# Designing a minibinder for the strand edge of a bacterial thioesterase

The surface covered by this 64-residue minibinder runs along a β-strand of a bacterial thioesterase and spreads onto neighbouring strands, loops and a helix. It offers backbone hydrogen-bonding groups, charged side chains and a patch of valines.

Target sequence: MSEPVPTRADYPHFLAIPTRWKDNDIYGHVNNVEYYSYFDTVICHYLIKAGGLDIHKGDVVGVAVETKCTYRRSVAFPDVIDAGLRVARLGNSSVRYEIGLFRQGDDEIAAEGYFVHVFVTRGTQKPVPIPPGIRAALAKLAVA

Starting binder: SEVEEIIRYLREKSRNGEYISEEEFEELKRRMRAAADEYRIVALQVNFPDGVEFFLLRLGYSPD

Predicted structure:
Amino acid sequence: MSEPVPTRADYPHFLAIPTRWKDNDIYGHVNNVEYYSYFDTVICHYLIKAGGLDIHKGDVVGVAVETKCTYRRSVAFPDVIDAGLRVARLGNSSVRYEIGLFRQGDDEIAAEGYFVHVFVTRGTQKPVPIPPGIRAALAKLAVA
Amino acid sequence: SEVEEIIRYLREKSRNGEYISEEEFEELKRRMRAAADEYRIVALQVNFPDGVEFFLLRLGYSPD
Repeated sequence: MSEPVPTRADYPHFLAIPTRWKDNDIYGHVNNVEYYSYFDTVICHYLIKAGGLDIHKGDVVGVAVETKCTYRRSVAFPDVIDAGLRVARLGNSSVRYEIGLFRQGDDEIAAEGYFVHVFVTRGTQKPVPIPPGIRAALAKLAVA
Repeated sequence: SEVEEIIRYLREKSRNGEYISEEEFEELKRRMRAAADEYRIVALQVNFPDGVEFFLLRLGYSPD
């Protein structure tokens, strides 16, 4: 039996992401590849705004090393997505995020999954410890 | 290469609608990450007994 379906209450942090005309495929629904973009958006928005990630001048970046997405309900422009974010595991160099995508006004989850960053130096691409500011921000979203 | 052989195996299983256990998939991921000698992005659809899941993997890194 699969694990229970997440609810909005399972996520401590949300970002509202408007869908775009271009997100729809010819069948009138958001293309599955755009769901990864929404995962990336809520994560990186949090890392920059709360974690102080400096995408222009910082020495350390997060690289996406694994993502999984389970699609449950269709989404379509002009829906607004409430993207919920939590941290399931906080390692030395890596972090596993879990994301839930809900249509605004709808309590049933549309998609969920996980996303794994490994933090590396820009120059060498070698894993490094998660920077303290980023770690502190991620710890605020840690669950179980 | 071992990475290419594993990718072919996983994709063949998916095309045939055949199940892979979570345990086997985790082991195959471990083998691919250990064998990878370059950065590579792999998209996979995997049939588990309890559902179909879609993965993007970047080989060349391992989570700790």

At the start, the binder's second strand pairs with target T67 and C69, its second helix faces target E66, and its C-terminal loop reaches target S93 and S94. Each variant is compared with the baseline, the best design so far. None of these binders has been made or tested, and all structures and binding effects are predictions.

## 1. Y61W+D64N

Q: What does Y61W+D64N do in the binder's terminal loop?

A: Predicted affinity is lower. Baseline Y61 lies against target V63, V65 and V120 and hydrogen-bonds to Q125, while binder D64 bonds to target S93 and S94. A bulkier ring or a lost charge may disturb these fits, but the variant cannot be placed reliably.

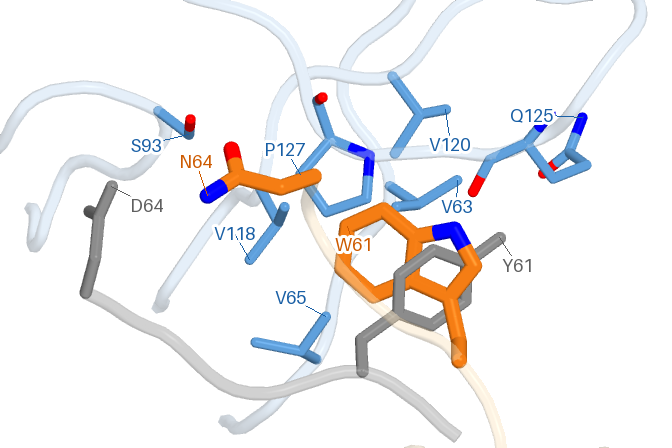
Y61W+D64N laid onto the baseline pose, with old side chains gray, new ones orange, and target V63, V65, S93, V120 and Q125 among the residues in blue. The close-ups each come from a single predicted structure, whose polar contacts are dashed; the text goes by what most predictions agree on, which may be fewer bonds.

## 2. K29R+F55Y+R58M

Q: How does K29R+F55Y+R58M, spanning helix, strand and loop, compare?

A: It ranks worse. In the baseline, K29 forms a salt bridge with target E66, F55 touches target K68, and R58 bonds to the backbone of target A64 and V65. Methionine cannot donate arginine's side-chain hydrogen bonds, though without a trustworthy pose the cause stays open.

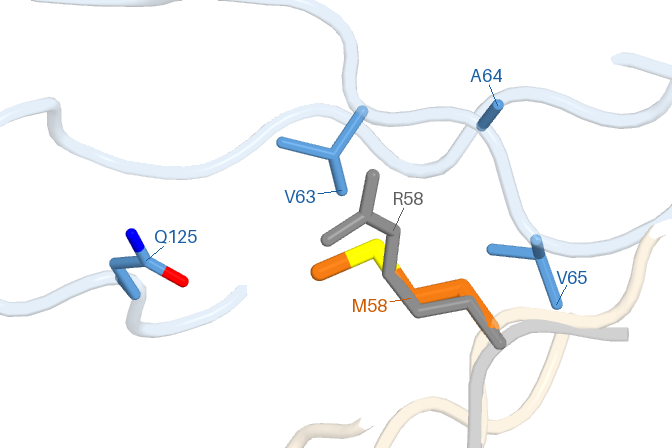
R58M beside target V63, A64, V65 and Q125.

## 3. F54M+R58K+P63V

Q: What follows from F54M+R58K+P63V in the second strand and terminal loop?

A: Predicted affinity is far lower, and no dependable pose emerges. The substitutions remove a ring resting on target Y71, shorten the side chain near target A64, and replace a rigid proline against target V65 and V116. Any of these could matter.

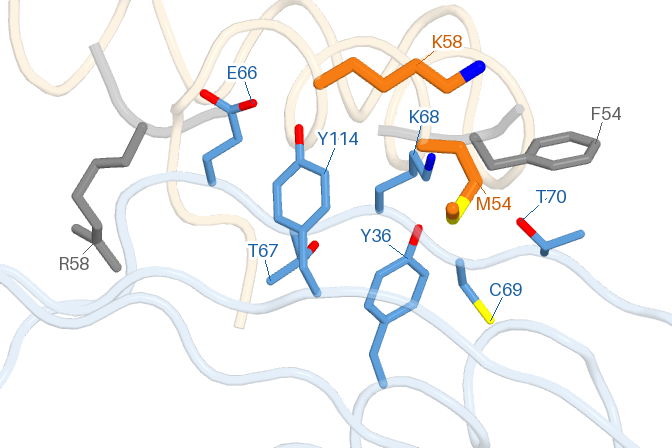
R58K and F54M laid onto the baseline pose, with target Y36, E66 through T70, and Y114.

## 4. F54L+P63M

Q: Where does F54L+P63M, which keeps both sites hydrophobic, rank?

A: It ranks worse. Leucine gives up the aromatic face that meets target Y71, and methionine may loosen the loop over target V65 and V116. The modelled placement is too uncertain to reveal new contacts.

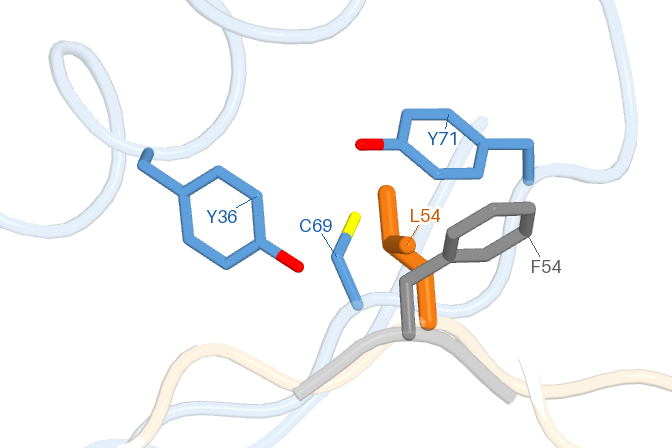
F54L near target Y36, C69 and Y71.

## 5. R33Q+S62N

Q: What happens with R33Q+S62N in the second helix and terminal loop?

A: The variant has lower predicted affinity and no reliable pose. Baseline R33 forms a salt bridge with target E66 and bonds to the V65 backbone, whereas binder S62 only grazes target V118. Losing the charge is a plausible but unisolated cause.

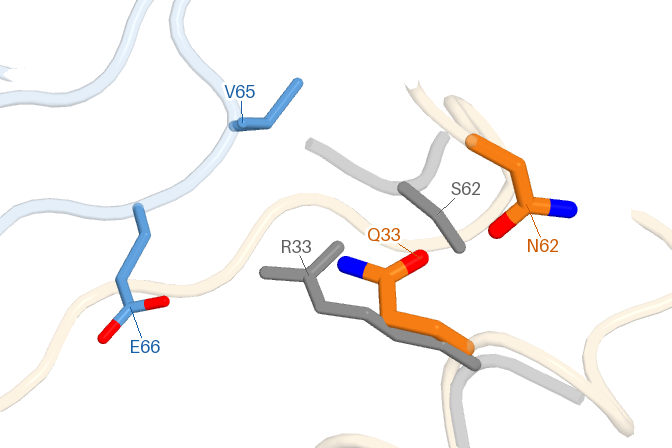
R33Q+S62N with target V65 and E66.

## 6. V52S+F54L

Q: How does the second strand respond to V52S+F54L?

A: This variant ranks far better and becomes the baseline. Binder S52 meets target T70, where valine had no lasting contact. Binder position 54 leaves target Y36, C69 and Y71 to lie against E66 and K68.

The strand appears to slip by one residue: binder E53 now pairs with target C69, and binder F55 with target T67. Binder E22 also gains a salt bridge to target K68, and binder Y39 reaches target P127. These gains may outweigh bringing binder E26 near the like-charged target E66. Since F54L also appears in variant 4, its effect cannot be assumed to be favorable alone.

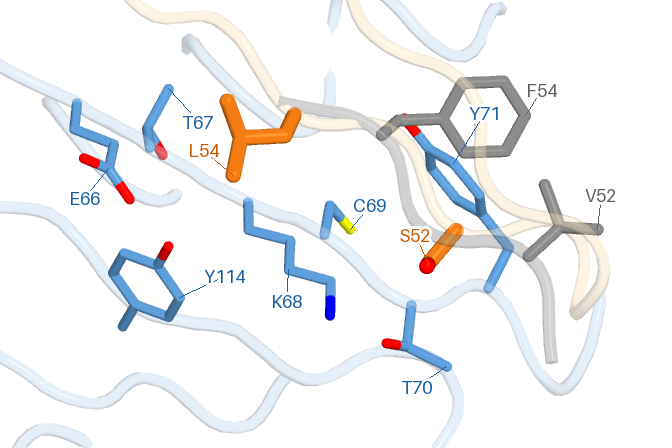
V52S+F54L along target E66 through Y71.

## 7. Y39D+F55G

Q: What is the effect of removing two rings with Y39D+F55G?

A: Predicted affinity is lower. The binder's loop residue Y39 rests on target K126 and P127, contacts that aspartate loses. Binder G55 keeps the backbone bond to target T67 but has no side chain to pack there. Both substitutions probably reduce buried surface.

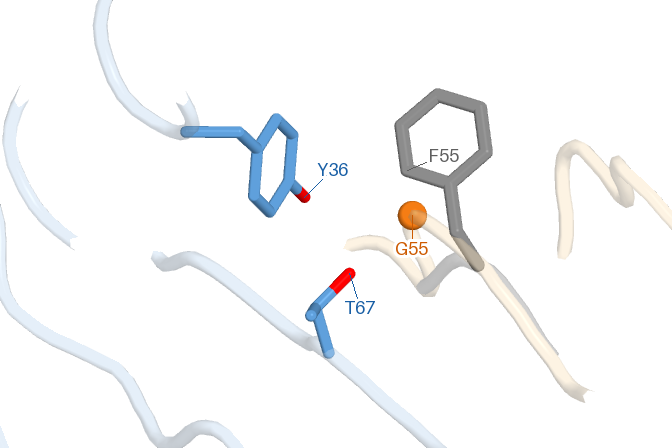
F55G beside target Y36 and T67.

## 8. F55K+R58I+D64E

Q: How does F55K+R58I+D64E fare in the strand and terminal loop?

A: It ranks far worse and has no credible pose. Baseline F55 packs against target T67, R58 bonds to the target A64 backbone, and D64 bonds to target N92, S93 and S94. Isoleucine lacks arginine's donors and glutamate may overreach that loop, but neither is tested separately.

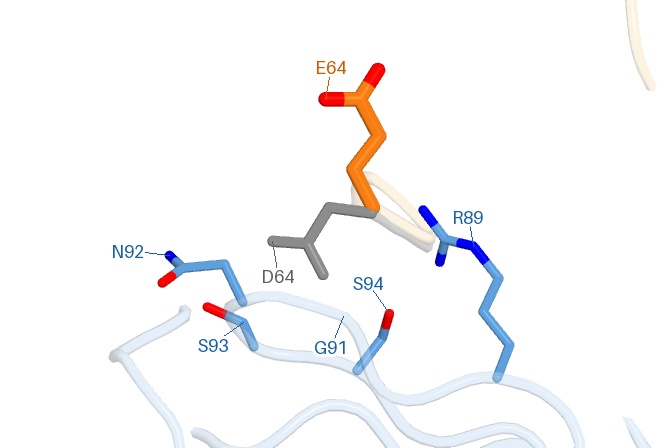
D64E with target R89 and G91 through S94.

## 9. E22N+F55Q

Q: What comes of placing amides in helix and strand with E22N+F55Q?

A: Predicted affinity is much lower. Binder N22 loses the salt bridge to target K68, and position 55 moves from target T67 to K68. Binder L56 pairs with target T67 again, suggesting a slide back toward the starting alignment.

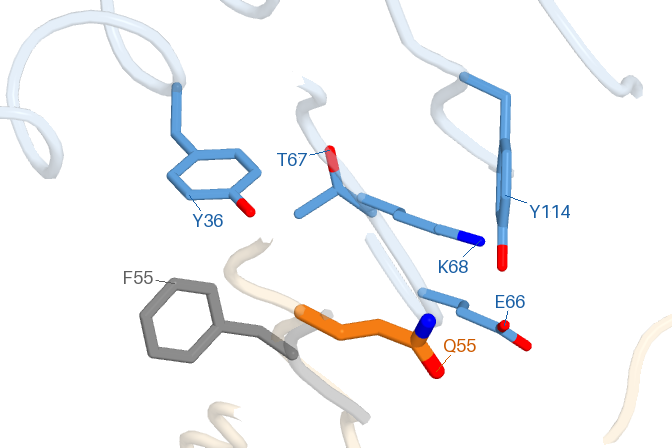
F55Q near target Y36, E66, T67 and K68.

## 10. E53H+P63M

Q: Where does E53H+P63M, in the strand and terminal loop, rank?

A: It ranks better and is carried forward. Binder H53 retains contact with target C69 and Y71, trading a hydrogen bond to Y71 for one from its backbone to target Y36. Where proline only brushed the surface, binder M63 lies across target R89, S94, V95, R96 and V116.

The longer side chain plausibly fills this patch, offsetting the lost bridge between binder R33 and target E66. P63M also occurs in variant 4, so any benefit may depend on the shifted strand or on H53.

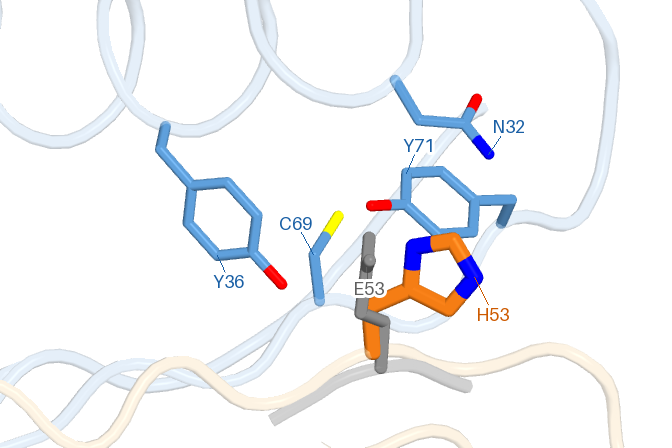
E53H among target N32, Y36, C69 and Y71.

## 11. I7V+F55K

Q: What does I7V+F55K do in the first helix and second strand?

A: The pair ranks worse. Binder position 7 has no steady target contact either way, and K55 preserves phenylalanine's contacts with target Y36 and T67. Binder M63 loses target V95 and R96, while binder R33 regains its salt bridge. These mixed changes do not clearly explain the result.

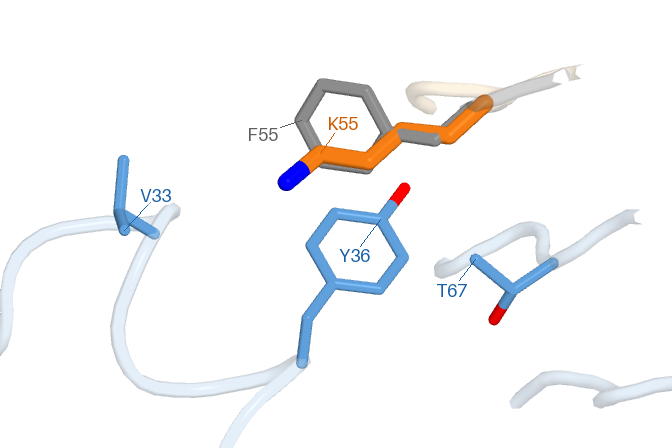
F55K near target V33, Y36 and T67.

## 12. S62I+M63A

Q: How does the terminal loop take S62I+M63A?

A: Predicted affinity is lower. Binder I62, like serine, hardly reaches the target. Binder A63 merely skims target R89 and S94 and loses V95, R96 and V116, which suggests that alanine is too short for this patch.

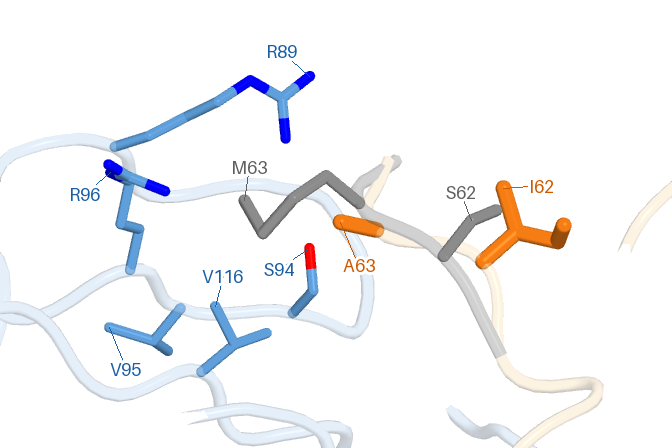
S62I+M63A with target R89, S94, V95, R96 and V116.

## 13. K29I+Y39W+H53F

Q: What results from the more hydrophobic set K29I+Y39W+H53F?

A: It ranks far worse. Binder I29 loses the salt bridge to target E66, although binder R33 forms one. Binder W39 shifts from target K126 and P127 to Q125. Binder F53 packs against target N32, C69 and Y71 but lacks the backbone bond to Y36. The added hydrophobic bulk seems a poor trade for these contacts.

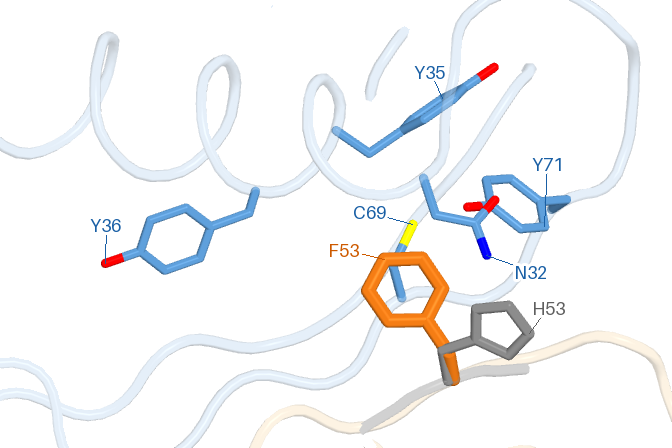
H53F among target N32, Y35, Y36, C69 and Y71.

## 14. Q45E+F55K+L57I

Q: How does Q45E+F55K+L57I, across both strands and the terminal loop, compare?

A: Predicted affinity is higher, making this the baseline. Binder position 45 still has no steady target contact, and K55 keeps the contacts with target Y36 and T67, presumably packing through its hydrocarbon stem. Binder I57 retains target A64 and the backbone bond to V65, but stops packing against V65.

Nearby, binder H53 gains packing and another hydrogen bond with target Y36, which may explain the gain. F55K also appears in variants 8 and 11, so it cannot take the credit alone.

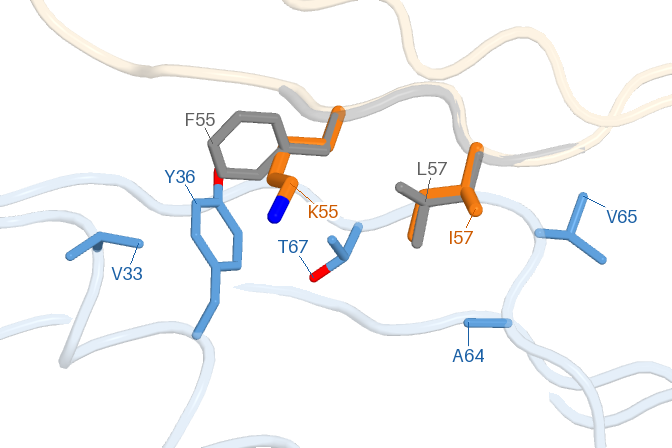
F55K and L57I with target Y36, A64, V65 and T67.

## 15. K29E+L54I+K55E

Q: What happens when K29E+L54I+K55E reverses two charges?

A: The variant ranks far worse and cannot be positioned with confidence. Baseline K29 pairs with target E66, so glutamate there probably repels it, particularly with binder E26 already close. The other substitutions may disturb packing along target E66, T67 and K68.

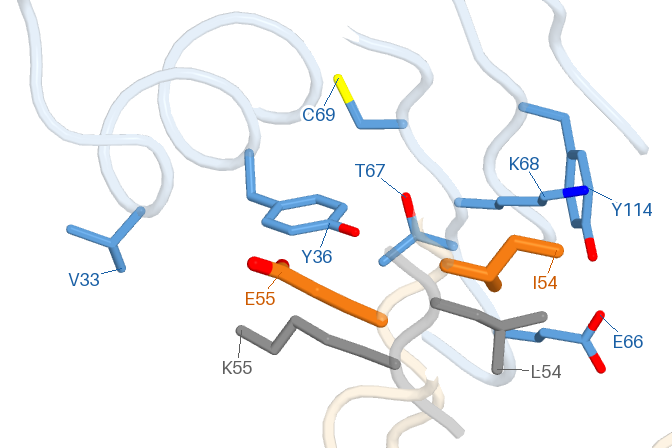
L54I and K55E laid onto the baseline pose, with target Y36 and E66 through C69.

## 16. E22T+F48M+Y61V

Q: What do the smaller side chains of E22T+F48M+Y61V produce?

A: Predicted affinity is far lower. Target K68 loses its salt bridge with binder position 22 and most of its contact with position 48 in the binder's first strand. Binder Y61 spans target V65, V118, V120 and P127 and bonds to the Q125 backbone, whereas valine reaches only V118. Losses at both sites probably contribute.

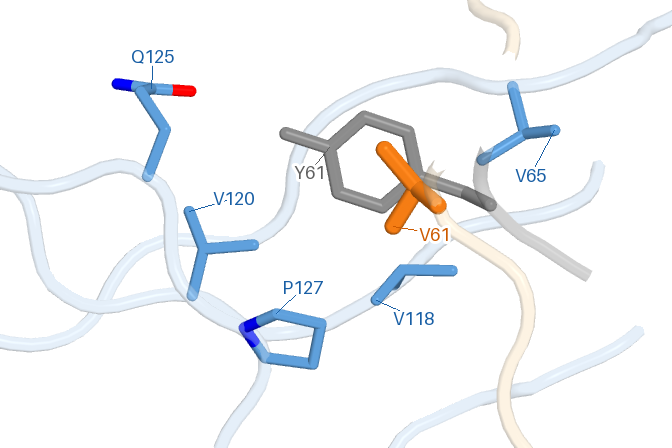
Y61V with target V65, V118, V120, Q125 and P127.

## 17. L56G+M63A

Q: How does trimming strand and loop with L56G+M63A turn out?

A: It ranks far worse, with no dependable pose. Baseline L56 rests on target E66, and M63 covers the patch around target V95. The drop exceeds that of variant 12, which shares M63A, hinting that glycine costs packing or strand stability.

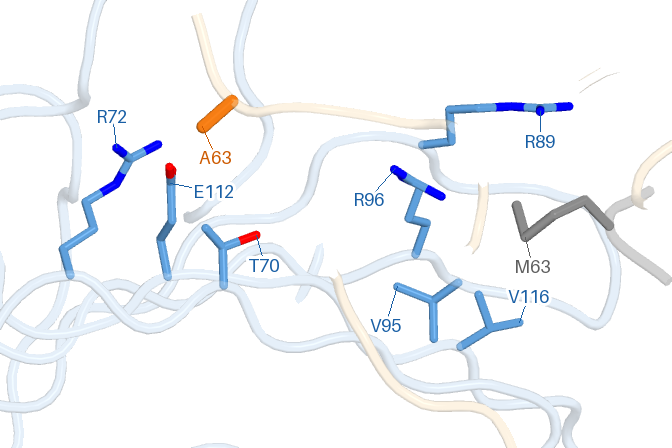
M63A laid onto the baseline pose, with target residues including R89, V95, R96 and V116.

## What the target wants from a binder

The best design is variant 14, which carries Q45E+V52S+E53H+F54L+F55K+L57I+P63M. It ranks far better than the start, and its interface is predicted with confidence.

Final binder: SEVEEIIRYLREKSRNGEYISEEEFEELKRRMRAAADEYRIVALEVNFPDGSHLKLIRLGYSMD

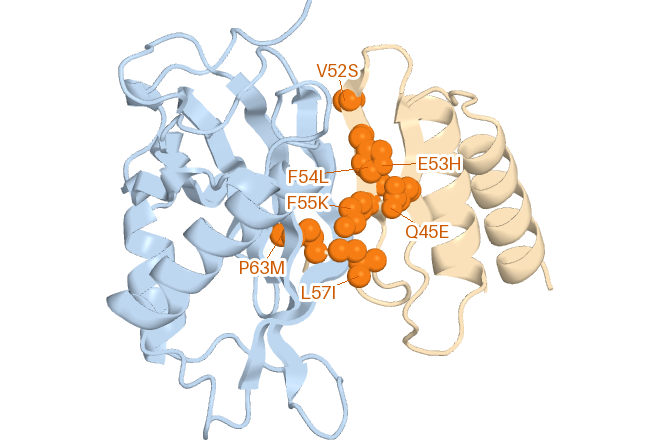
The final complex, with the target pale blue, the binder pale orange and side chains that differ from the start as orange spheres.

The predictions favor backbone pairing of binder 53 with target C69, binder 55 with target T67, and binder 57 and 58 with target V65. Along this stretch, the preferred binder has a small S52, a hydrogen-bonding ring at 53 beside target Y36 and Y71, and aliphatic residues at 54, 56 and 57. Phenylalanine or lysine at 55 can pack against target T67, and R58 bonds to the target A64 backbone.

Around the strand, the models favor complementary charges, with binder E22 facing target K68 and binder K29 facing target E66. They also favor binder rings at Y39, F48 and Y61, covering target P127, K68 and the valine patch respectively. At the binder's tip, a long M63 reaches target V95 and V116, and a short, acidic D64 bonds to target N92 through S94.

The predictions argue against glycine in the pairing strand, small residues at binder 61 or 63, and removing or reversing the helix charges at 22 and 29. Because every variant combines substitutions, each single-position preference remains an inference.